Designing a minibinder for a DUF1249 domain-containing protein

The surface to be covered on this target, a DUF1249 domain-containing protein from a Gammaproteobacteria bacterium, is a patchwork of helices, strands and loops. A helix near the N-terminus and another toward the C-terminus supply lysines, histidines and a leucine, while strands and turns add threonines, a phenylalanine and an aspartate. The binder, 80 residues long, meets this surface mainly with its first and third helices.

Target sequence: MKTLPKTSTHLNVCGSNFFKLRKLLQDFEGPRKSFEKSISKNEKVLIKFNLLSKTKHTLTYEVKHIHPEDSLNDFLIRFCVFIDAKMVEVISFQGEKPFPFYIKNKSVLQSSDEKHQQNTFFFDLLENLLTFAEEIIE

Starting binder: MFSEEEIKERAELYMSIRGVIDFAIEDLKDYFKEEGDEEKAEEAVKALRKAVFDAAFNNPEATISDLVKAIQKFLEEALK

A model of the two together, with the target as the first chain:
């Protein structure tokens, strides 16, 4: 029998992102958490997580990635956390990276390919933050 | 019977799982296209949507985890 490659891959990435995010946000204890990450001796990126809403089944967050000397590299990701399923899923991406498209109508909202690419970028972002970022109080 | 609030919660639950449903639909379409039977693909997609809808609306205590499991179980049975 053929395997379920797209569904399995999606669930695996979402599960991995949940584990990384739970560690980074300390079991989702507060509505806001901020980090900084050094790029060079005098240049830092600011990373700000904000809880946008909470329903019975879902936490909705945004994370802003702010490059103080190059706003063209700024981006915002909104994502859902499903604590019972131990999943994190990206629901929107705003910014130039990781994936600018020139074809306006390639997808309606999020095609499966775009969602996979955005969740994979989020995986890499969370890994980078866990490795290099330090929590700050603003 | 569900109250208005419970119906809204069931609808939100169902809409929250749409991302996983979309990947499951693509796997079903890929499978049946490879088997040469696109009519069965359409039937399987309709059956998947019904199974997930039923899982969301027939159990007042259903969670996202329950819907994910329903999708996985459906796919395992449909692809055998």
């Amino acid at each position: 029998m053929k395997t379920l490659p797209k569904t399995s891959t999606h669930l695996n990435v979402c599960g991995s992102n949940f584990f990384k995010l739970r560690k980074l946000l300390q079991d989702f204890e507060g509505p806001r958490k901020s980090f900084e990450k050094s790029i060079s001796k005098n240049e830092k990126v600011l990373i700000k997580f904000n809880l946008l809403s909470k329903t019975k089944h879902t936490l909705t967050y945004e994370v802003k990635h702010i490059h103080p000397e190059d706003s063209l590299n700024d981006f915002l990701i909104r994502f859902c956390v499903f604590i019972d399923a131990k999943m994190v899923e990206v629901i929107s991406f705003q910014g130039e990276k990781p994936f600018p498209f020139y074809i306006k109508n390639k997808s309606v909202l999020q095609s499966s390919d775009e969602k996979h690419q955005q969740n994979t970028f989020f995986f890499d972002l969370l890994e980078n933050l866990l490795t290099f970022a330090e929590e700050i109080i603003e | 019977m569900f109250s208005e609030e419970e119906i809204k919660e069931r609808a939100e639950l169902y809409m929250s799982i749409r991302g996983v449903i979309d990947f499951a639909i693509e796997d079903l379409k890929d499978y049946f296209k490879e088997e040469g039977d696109e009519e069965k693909a359409e039937e399987a997609v309709k059956a998947l949507r019904k199974a997930v809808f039923d899982a969301a609306f027939n159990n007042p205590e259903a969670t996202i985890s329950d819907l994910v499991k329903a999708i996985q179980k459906f796919l395992e049975e449909a692809l055998k």

Every structure and binding outcome here comes from computation, not experiment. Each candidate is made by mutating the template, meaning the leading design at that point, and is compared with it. The first template is the starting binder.

1. We try G19Q, D27S, A62G and L79I together; binding to the target drops sharply, per model. The candidate has no reliable placement, so only the old contacts can guide us. The binder's Asp27, in helix 1, hydrogen-bonds to the target's Thr7 and to the backbone of Lys6 and Thr7. A carboxylate suits the start of a helix, where backbone NH groups lack partners, and serine may be a poor substitute. Binder Gly19 and Ala62 only graze the target and Leu79 rests on its Leu4, but any of the four mutations could contribute.

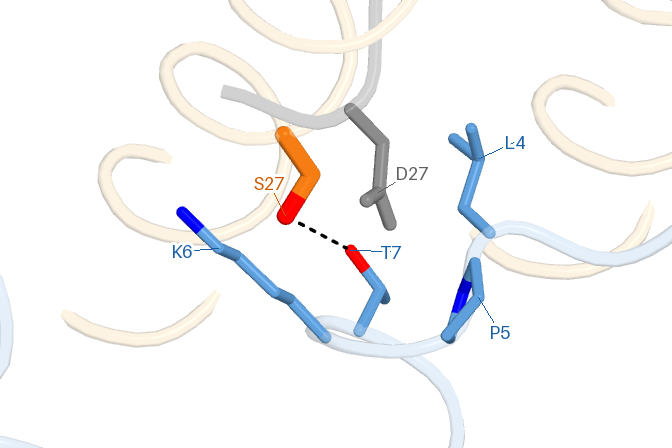
D27S beside target Leu4, Pro5, Lys6 and Thr7, with the old side chain in gray, the new one in orange and the target's residues in blue. Dashes in these pictures mark polar contacts in a single prediction; only those that persist from model to model count as bonds in the text.

2. The V20N, D27G variant binds the target much worse, probably. Again the model cannot place the binder with confidence. Asparagine puts a polar amide where binder Val20 meets target Leu11, and glycine removes the carboxylate at position 27 while making the helix more flexible. Losing Asp27 is common to both candidates so far, which suggests that it matters without proving it.

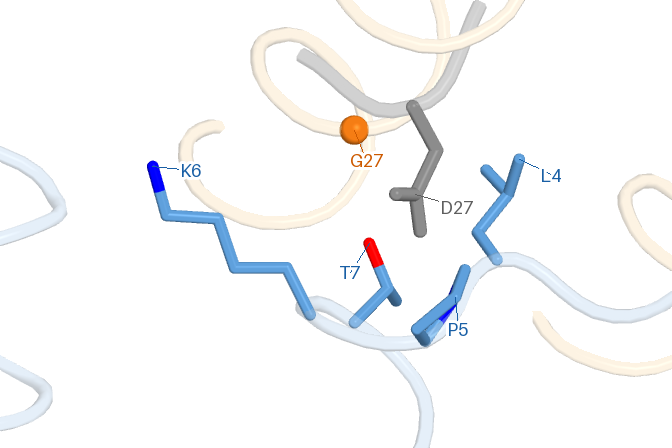
D27G near target Leu4, Pro5, Lys6 and Thr7.

3. Consider D22M, which is predicted to improve binding. Asp22, in the binder's first helix, only brushes target Ser112, whereas methionine lies against both Ser112 and Lys115. A long, flexible, nonpolar side chain can cover the hydrocarbon stem of a lysine, a plausible source of the gain. Binder Ser16 also picks up a hydrogen bond to target Thr58. This candidate becomes the template.

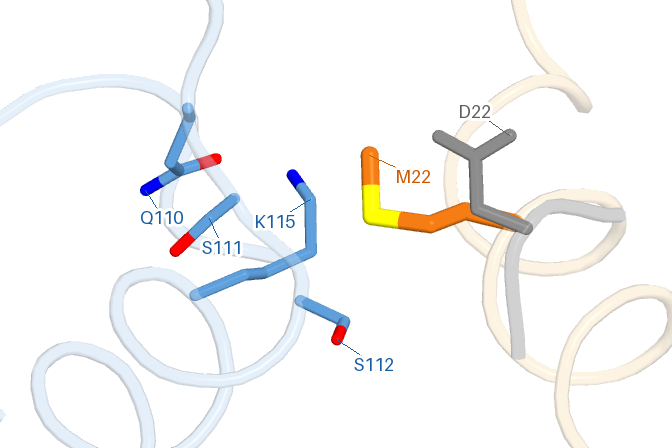
D22M with target Gln110, Ser111, Ser112 and Lys115.

4. We try F23L with S65P; binding falls steeply, per model. The ring of binder Phe23 sits among target Lys6, His10, Ser112, Lys115 and His116, and the smaller leucine no longer reaches the last two. In helix 3, proline lacks the backbone NH of Ser65, and the backbone hydrogen bond to target Asp84 disappears. Binder Thr63 and Ile64 lose their hydrogen bonds to Asp84 too. With both sites disturbed, the cost cannot be divided between them.

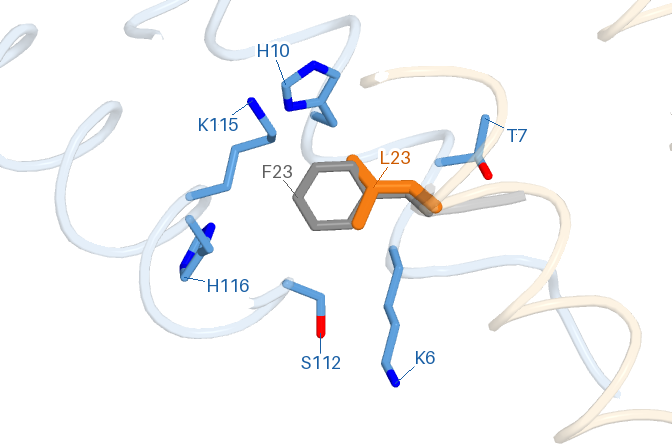
F23L among target Lys6, Thr7, His10, Ser112, Lys115 and His116.

5. The E9Y, M22D variant probably binds far worse. Restoring aspartate at binder position 22 gives up the methionine's contacts and undoes the earlier gain. Near the start of helix 1, Tyr9 cannot form Glu9's salt bridge to target Lys56 and merely skims His57. Binder Glu61 pairs with Lys56 instead, but Leu13 comes away from target His57 and Ser16 loses its bond to Thr58. The tyrosine may therefore add to the cost of the reversion.

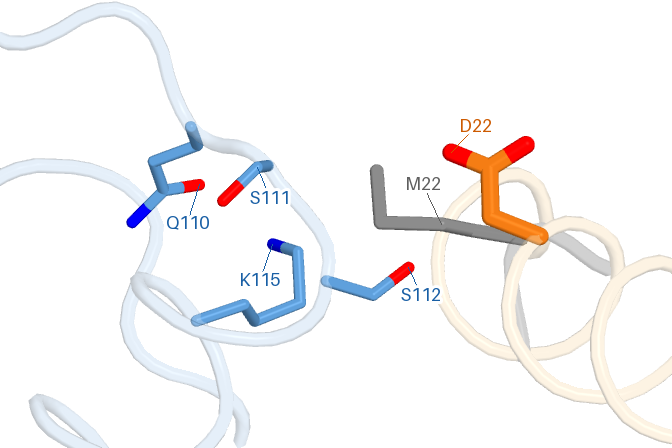
M22D with target Gln110, Ser111, Ser112 and Lys115.

6. Consider I64V, which is expected to leave binding about where it is. At the start of the binder's third helix, valine keeps isoleucine's contacts with target Phe82 and Ala85 and its backbone hydrogen bond to Asp84, losing only His57. The smaller branched side chain apparently covers enough of this nonpolar patch. The bond from binder Ser16 to target Thr58 also goes, so it seems dispensable. The template keeps Ile64.

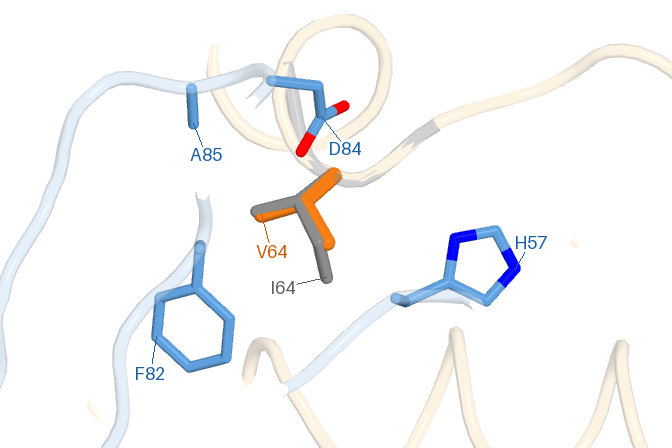
I64V beside target His57, Phe82, Asp84 and Ala85.

7. We try V20A and M22A; binding drops a long way, per model. Binder Ala20 falls short of target Leu11 and only grazes His10, while Ala22 makes no lasting contact in place of methionine's with Ser112 and Lys115. Alanine is comfortable in a helix, so lost nonpolar contact is a likelier explanation than lost structure, though neither position is tested alone.

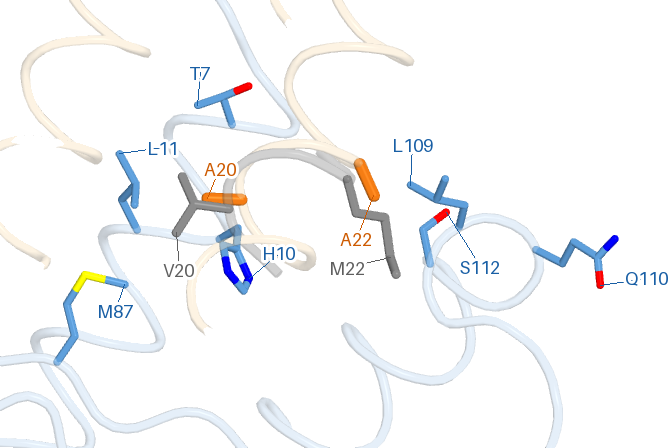
V20A and M22A with target residues including His10, Leu11, Met87 and Ser112.

8. The E12R, S16N, F23W, K80A variant binds much worse, probably. No trustworthy complex emerges. In the template, binder Glu12 hydrogen-bonds to target Thr55 and Thr58, Ser16 meets Thr58 and Phe82, and Phe23 lies between the two target helices; Lys80 has no regular partner. All three contacting residues grow larger and one reverses its charge, so crowding is plausible, but we have no new contacts to confirm it.

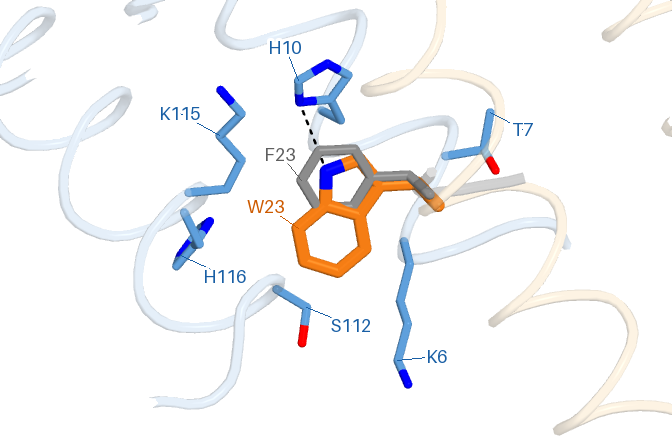
F23W among target Lys6, Thr7, His10, Ser112, Lys115 and His116.

9. Consider M22E, E26K, L75Y and K80Q, which together worsen predicted binding greatly. Binder Glu22 holds none of methionine's contacts. Lys26 forfeits Glu26's salt bridge to target Lys6 and hydrogen bond to Ser112, and brings positive charge to a lysine-bearing surface. In helix 3, Tyr75 keeps target Thr7 but loses Leu4, while position 80 stays out of contact. Several small losses probably add up.

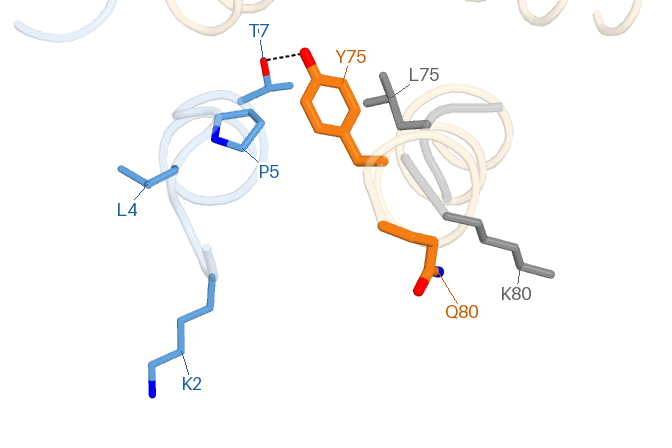
L75Y and K80Q, shown with target Lys2, Leu4, Pro5 and Thr7.

10. We try V20I with F23K; binding drops, per model. Binder Ile20 keeps target Leu11 and also reaches Met87. Lys23 forms a salt bridge with target Asp113 and retains His10 and the backbone bond to Thr7, but gives up Lys6, Ser112, Lys115 and His116. Binder Met22 loses its contacts as well. The new ion pair and extra nonpolar contact seem not to repay the loss of the ring's broad coverage.

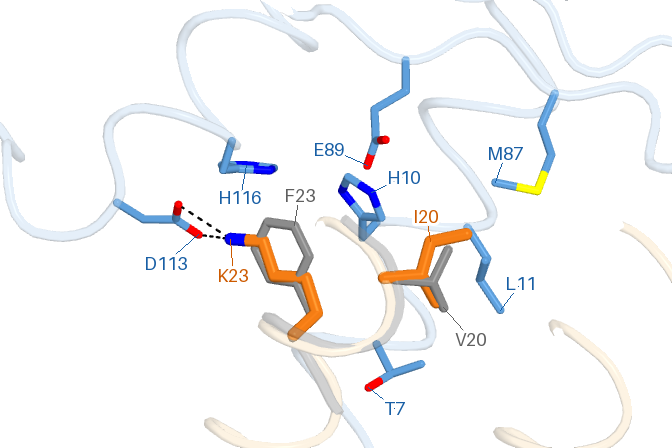
F23K and V20I with target residues including His10, Leu11, Met87 and Asp113.

11. The E26D, T63G variant binds the target better, probably. The shorter Asp26 keeps the hydrogen bond to target Ser112 and lies against Lys6 without the former salt bridge. In the loop before helix 3, Gly63 gives up threonine's hydrogen bond to target Asp84. Binder Glu34 gains a salt bridge to target Lys2, while Glu9 loses one to Lys56. These contacts do not readily explain the gain, although glycine might let the loop settle more easily. Both mutations enter the template.

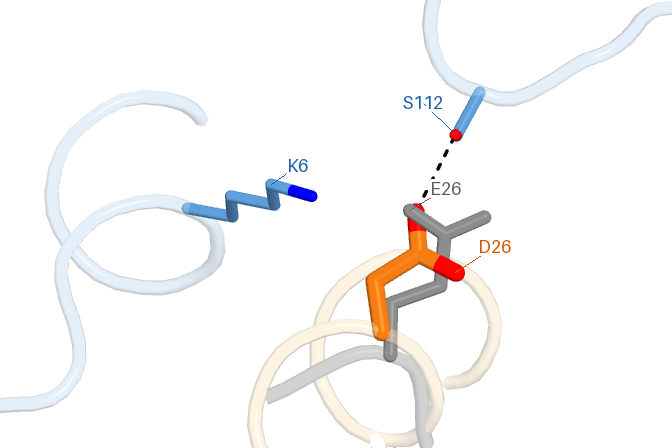
E26D with target Lys6 and Ser112.

12. Consider M1H, P60E, E61N and I64V, which jointly improve predicted binding. Binder positions 1 and 61 have no stable contact before or after, position 60 still only brushes target Lys56, and Val64 keeps isoleucine's partners. The differences appear in helix 1, where Glu9 settles against target His57 and Glu12 gains a hydrogen bond to Thr55, while Ser16 loses its bond to Thr58. Since I64V alone made little difference earlier, the loop mutations may help indirectly, but none is isolated. All four are carried forward.

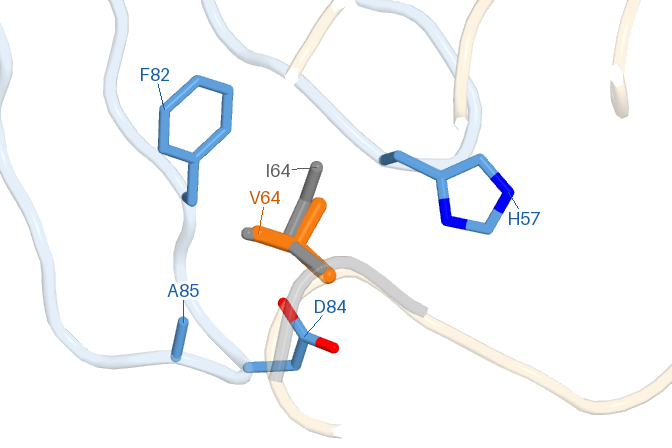
I64V near target His57, Phe82, Asp84 and Ala85.

13. We try S65N; binding holds steady, per model. Binder Asn65 loses serine's side-chain hydrogen bond to target Asp84 but keeps the backbone bond and the contacts with Asp84 and Ala85. This suggests that the backbone does the more important work here. The template retains Ser65.

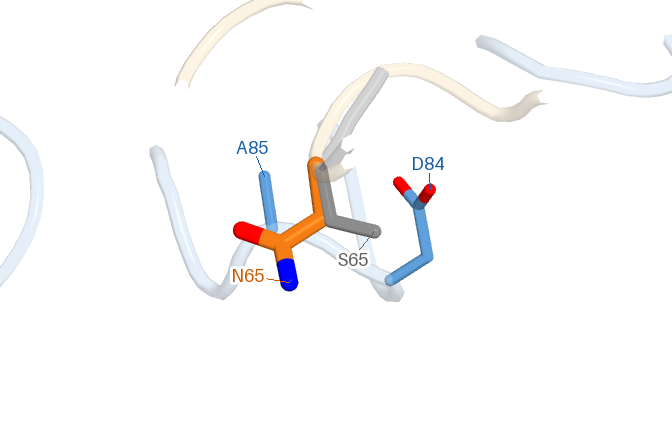
S65N beside target Asp84 and Ala85.

14. The E12Y, V64G variant probably binds far worse. Binder Tyr12 trades glutamate's hydrogen bonds to target Thr55 and Thr58 for one to Thr60, and neighbouring Glu9 shifts from His57 toward Thr55 and the Lys56 backbone. Gly64 keeps the backbone bond to target Asp84 but has no side chain to cover Phe82 and Ala85. Binder Leu13 now touches Phe82, apparently without making up the difference. Either mutation could account for the drop.

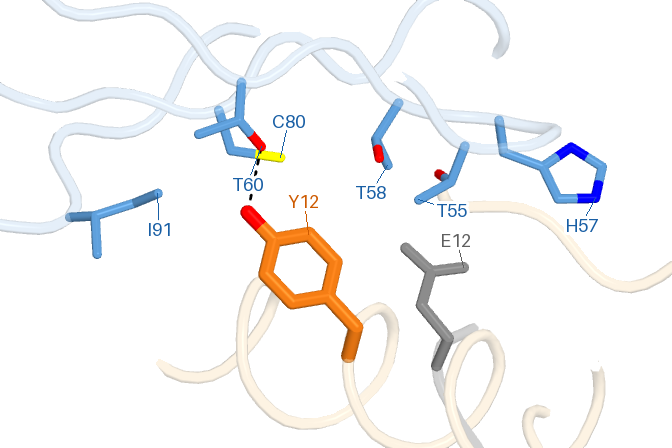
E12Y with target residues including Thr55, His57, Thr58 and Thr60.

15. Consider L79M, which leaves predicted binding essentially unchanged. At the far end of the binder's third helix, methionine rests on target Leu4 as leucine does. One nonpolar side chain seems to serve as well as the other, and the template stays as it is.

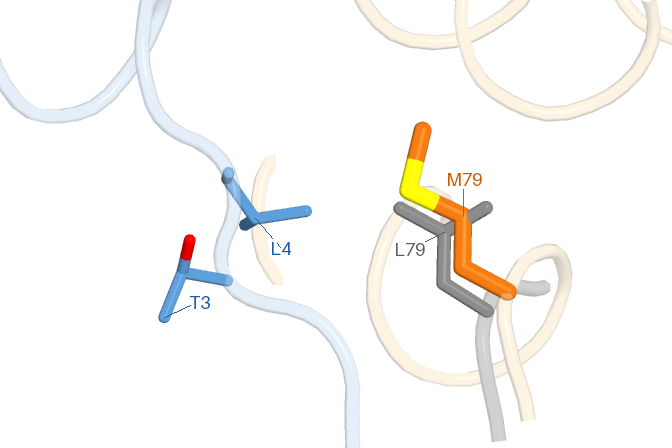
L79M beside target Thr3 and Leu4.

16. We try L79V; binding stays level, per model. The shorter valine still reaches target Leu4, and binder Asp26 slips away from target Lys6 at no evident cost. Position 79 appears tolerant of shape, at least among these nonpolar residues. Leu79 remains in the template.

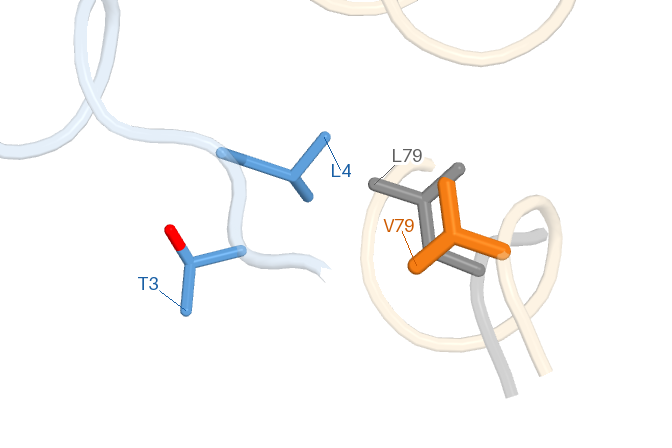
L79V beside target Thr3 and Leu4.

17. The E12H, F23T variant binds much worse, probably. Binder His12 still touches target Thr55 but makes neither of glutamate's hydrogen bonds, and Glu9 loses hold of target Lys56 and His57. Thr23 reaches only target Lys6 and His10, abandoning Ser112, Lys115, His116 and the backbone bond to Thr7. Helix 1 thus loosens in two places, and both may contribute.

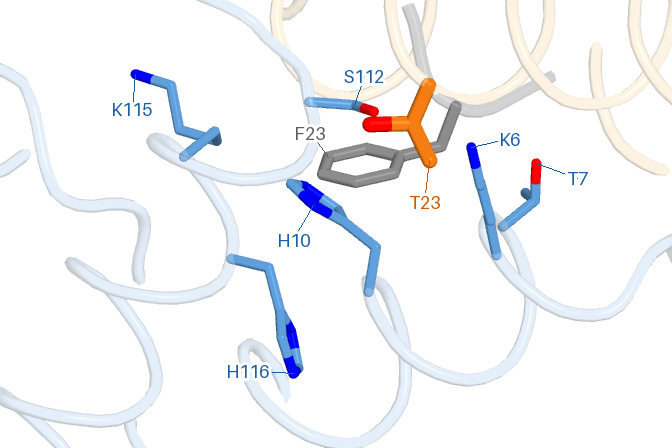
F23T among target Lys6, Thr7, His10, Ser112, Lys115 and His116.

18. Consider S65A, which is expected to have little effect on binding. Alanine has no hydroxyl to offer target Asp84, yet it preserves the backbone hydrogen bond and the contacts with Asp84 and Ala85. Together with the asparagine and proline candidates, this points to the backbone NH as the useful feature of binder position 65. The template is unchanged.

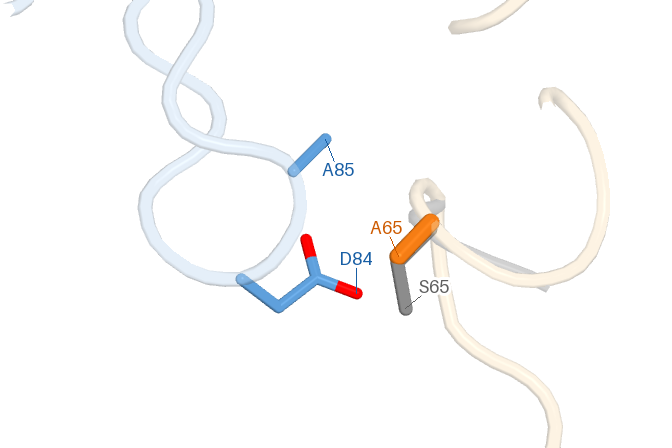
S65A beside target Asp84 and Ala85.

19. We try F23D with D26K; binding falls sharply, per model. Binder Asp23 hydrogen-bonds to target His10 and still touches Lys6, but it loses the ring's contacts with Ser112, Lys115 and His116 and sits close to the like-charged Asp113. Lys26 lies against target Lys6, another like-charge pairing, and loses the bond to Ser112. Binder Glu9 also detaches from target Lys56 and His57. Repulsion and lost coverage probably act together.

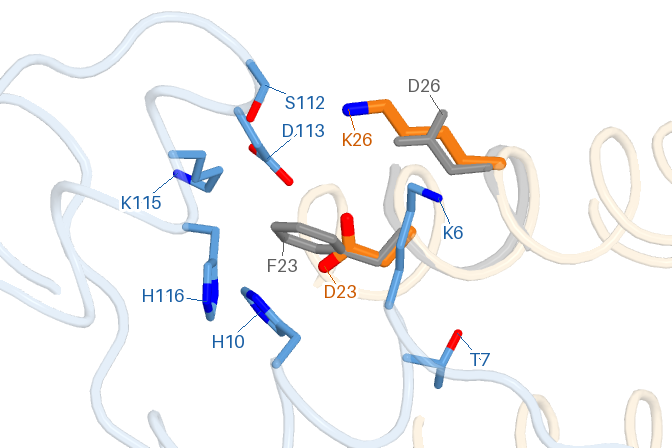
F23D and D26K with target residues including Lys6, His10, Ser112 and Asp113.

The best design overall is candidate 12, which carries M1H, D22M, E26D, P60E, E61N, T63G and I64V. It is predicted to bind far better than the starting binder, and its interface is modelled with confidence.

Final binder: HFSEEEIKERAELYMSIRGVIMFAIDDLKDYFKEEGDEEKAEEAVKALRKAVFDAAFNNENAGVSDLVKAIQKFLEEALK

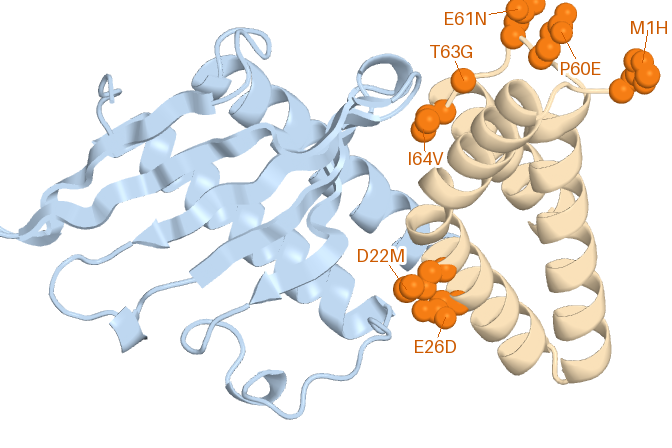
The whole final complex, with the target in pale blue, the binder in pale orange and the side chains that differ from the start as orange spheres.

What does this target want? The predictions favor a first helix with phenylalanine at binder position 23, spanning the target's Lys6, His10, Ser112, Lys115 and His116. Every replacement there, whether smaller, larger or charged, comes with weaker predicted binding, though always alongside other mutations. Methionine at 22, beside target Ser112, is the one gain traced to a single mutation. With less certainty, the predictions also favor valine at 20 against target Leu11, aspartate at 27 for the Lys6 and Thr7 backbone, an acidic residue at 26, and glutamates at 9 and 12 facing target His57, Thr55 and Thr58.

On the third helix, they favor valine or isoleucine at binder position 64 against target Phe82 and Ala85, and a backbone at 64 and 65 free to hydrogen-bond to Asp84. Serine, asparagine and alanine all serve at 65. Leucine at 75 and leucine, methionine or valine at 79 cover target Leu4, and the preferred loop has Glu60, Asn61 and Gly63, which are tested only in combinations. On this evidence, a binder should avoid proline at 65, lysine at 26, loss of the carboxylate at 27, and trimming positions 20, 22 or 64 until they no longer reach the target.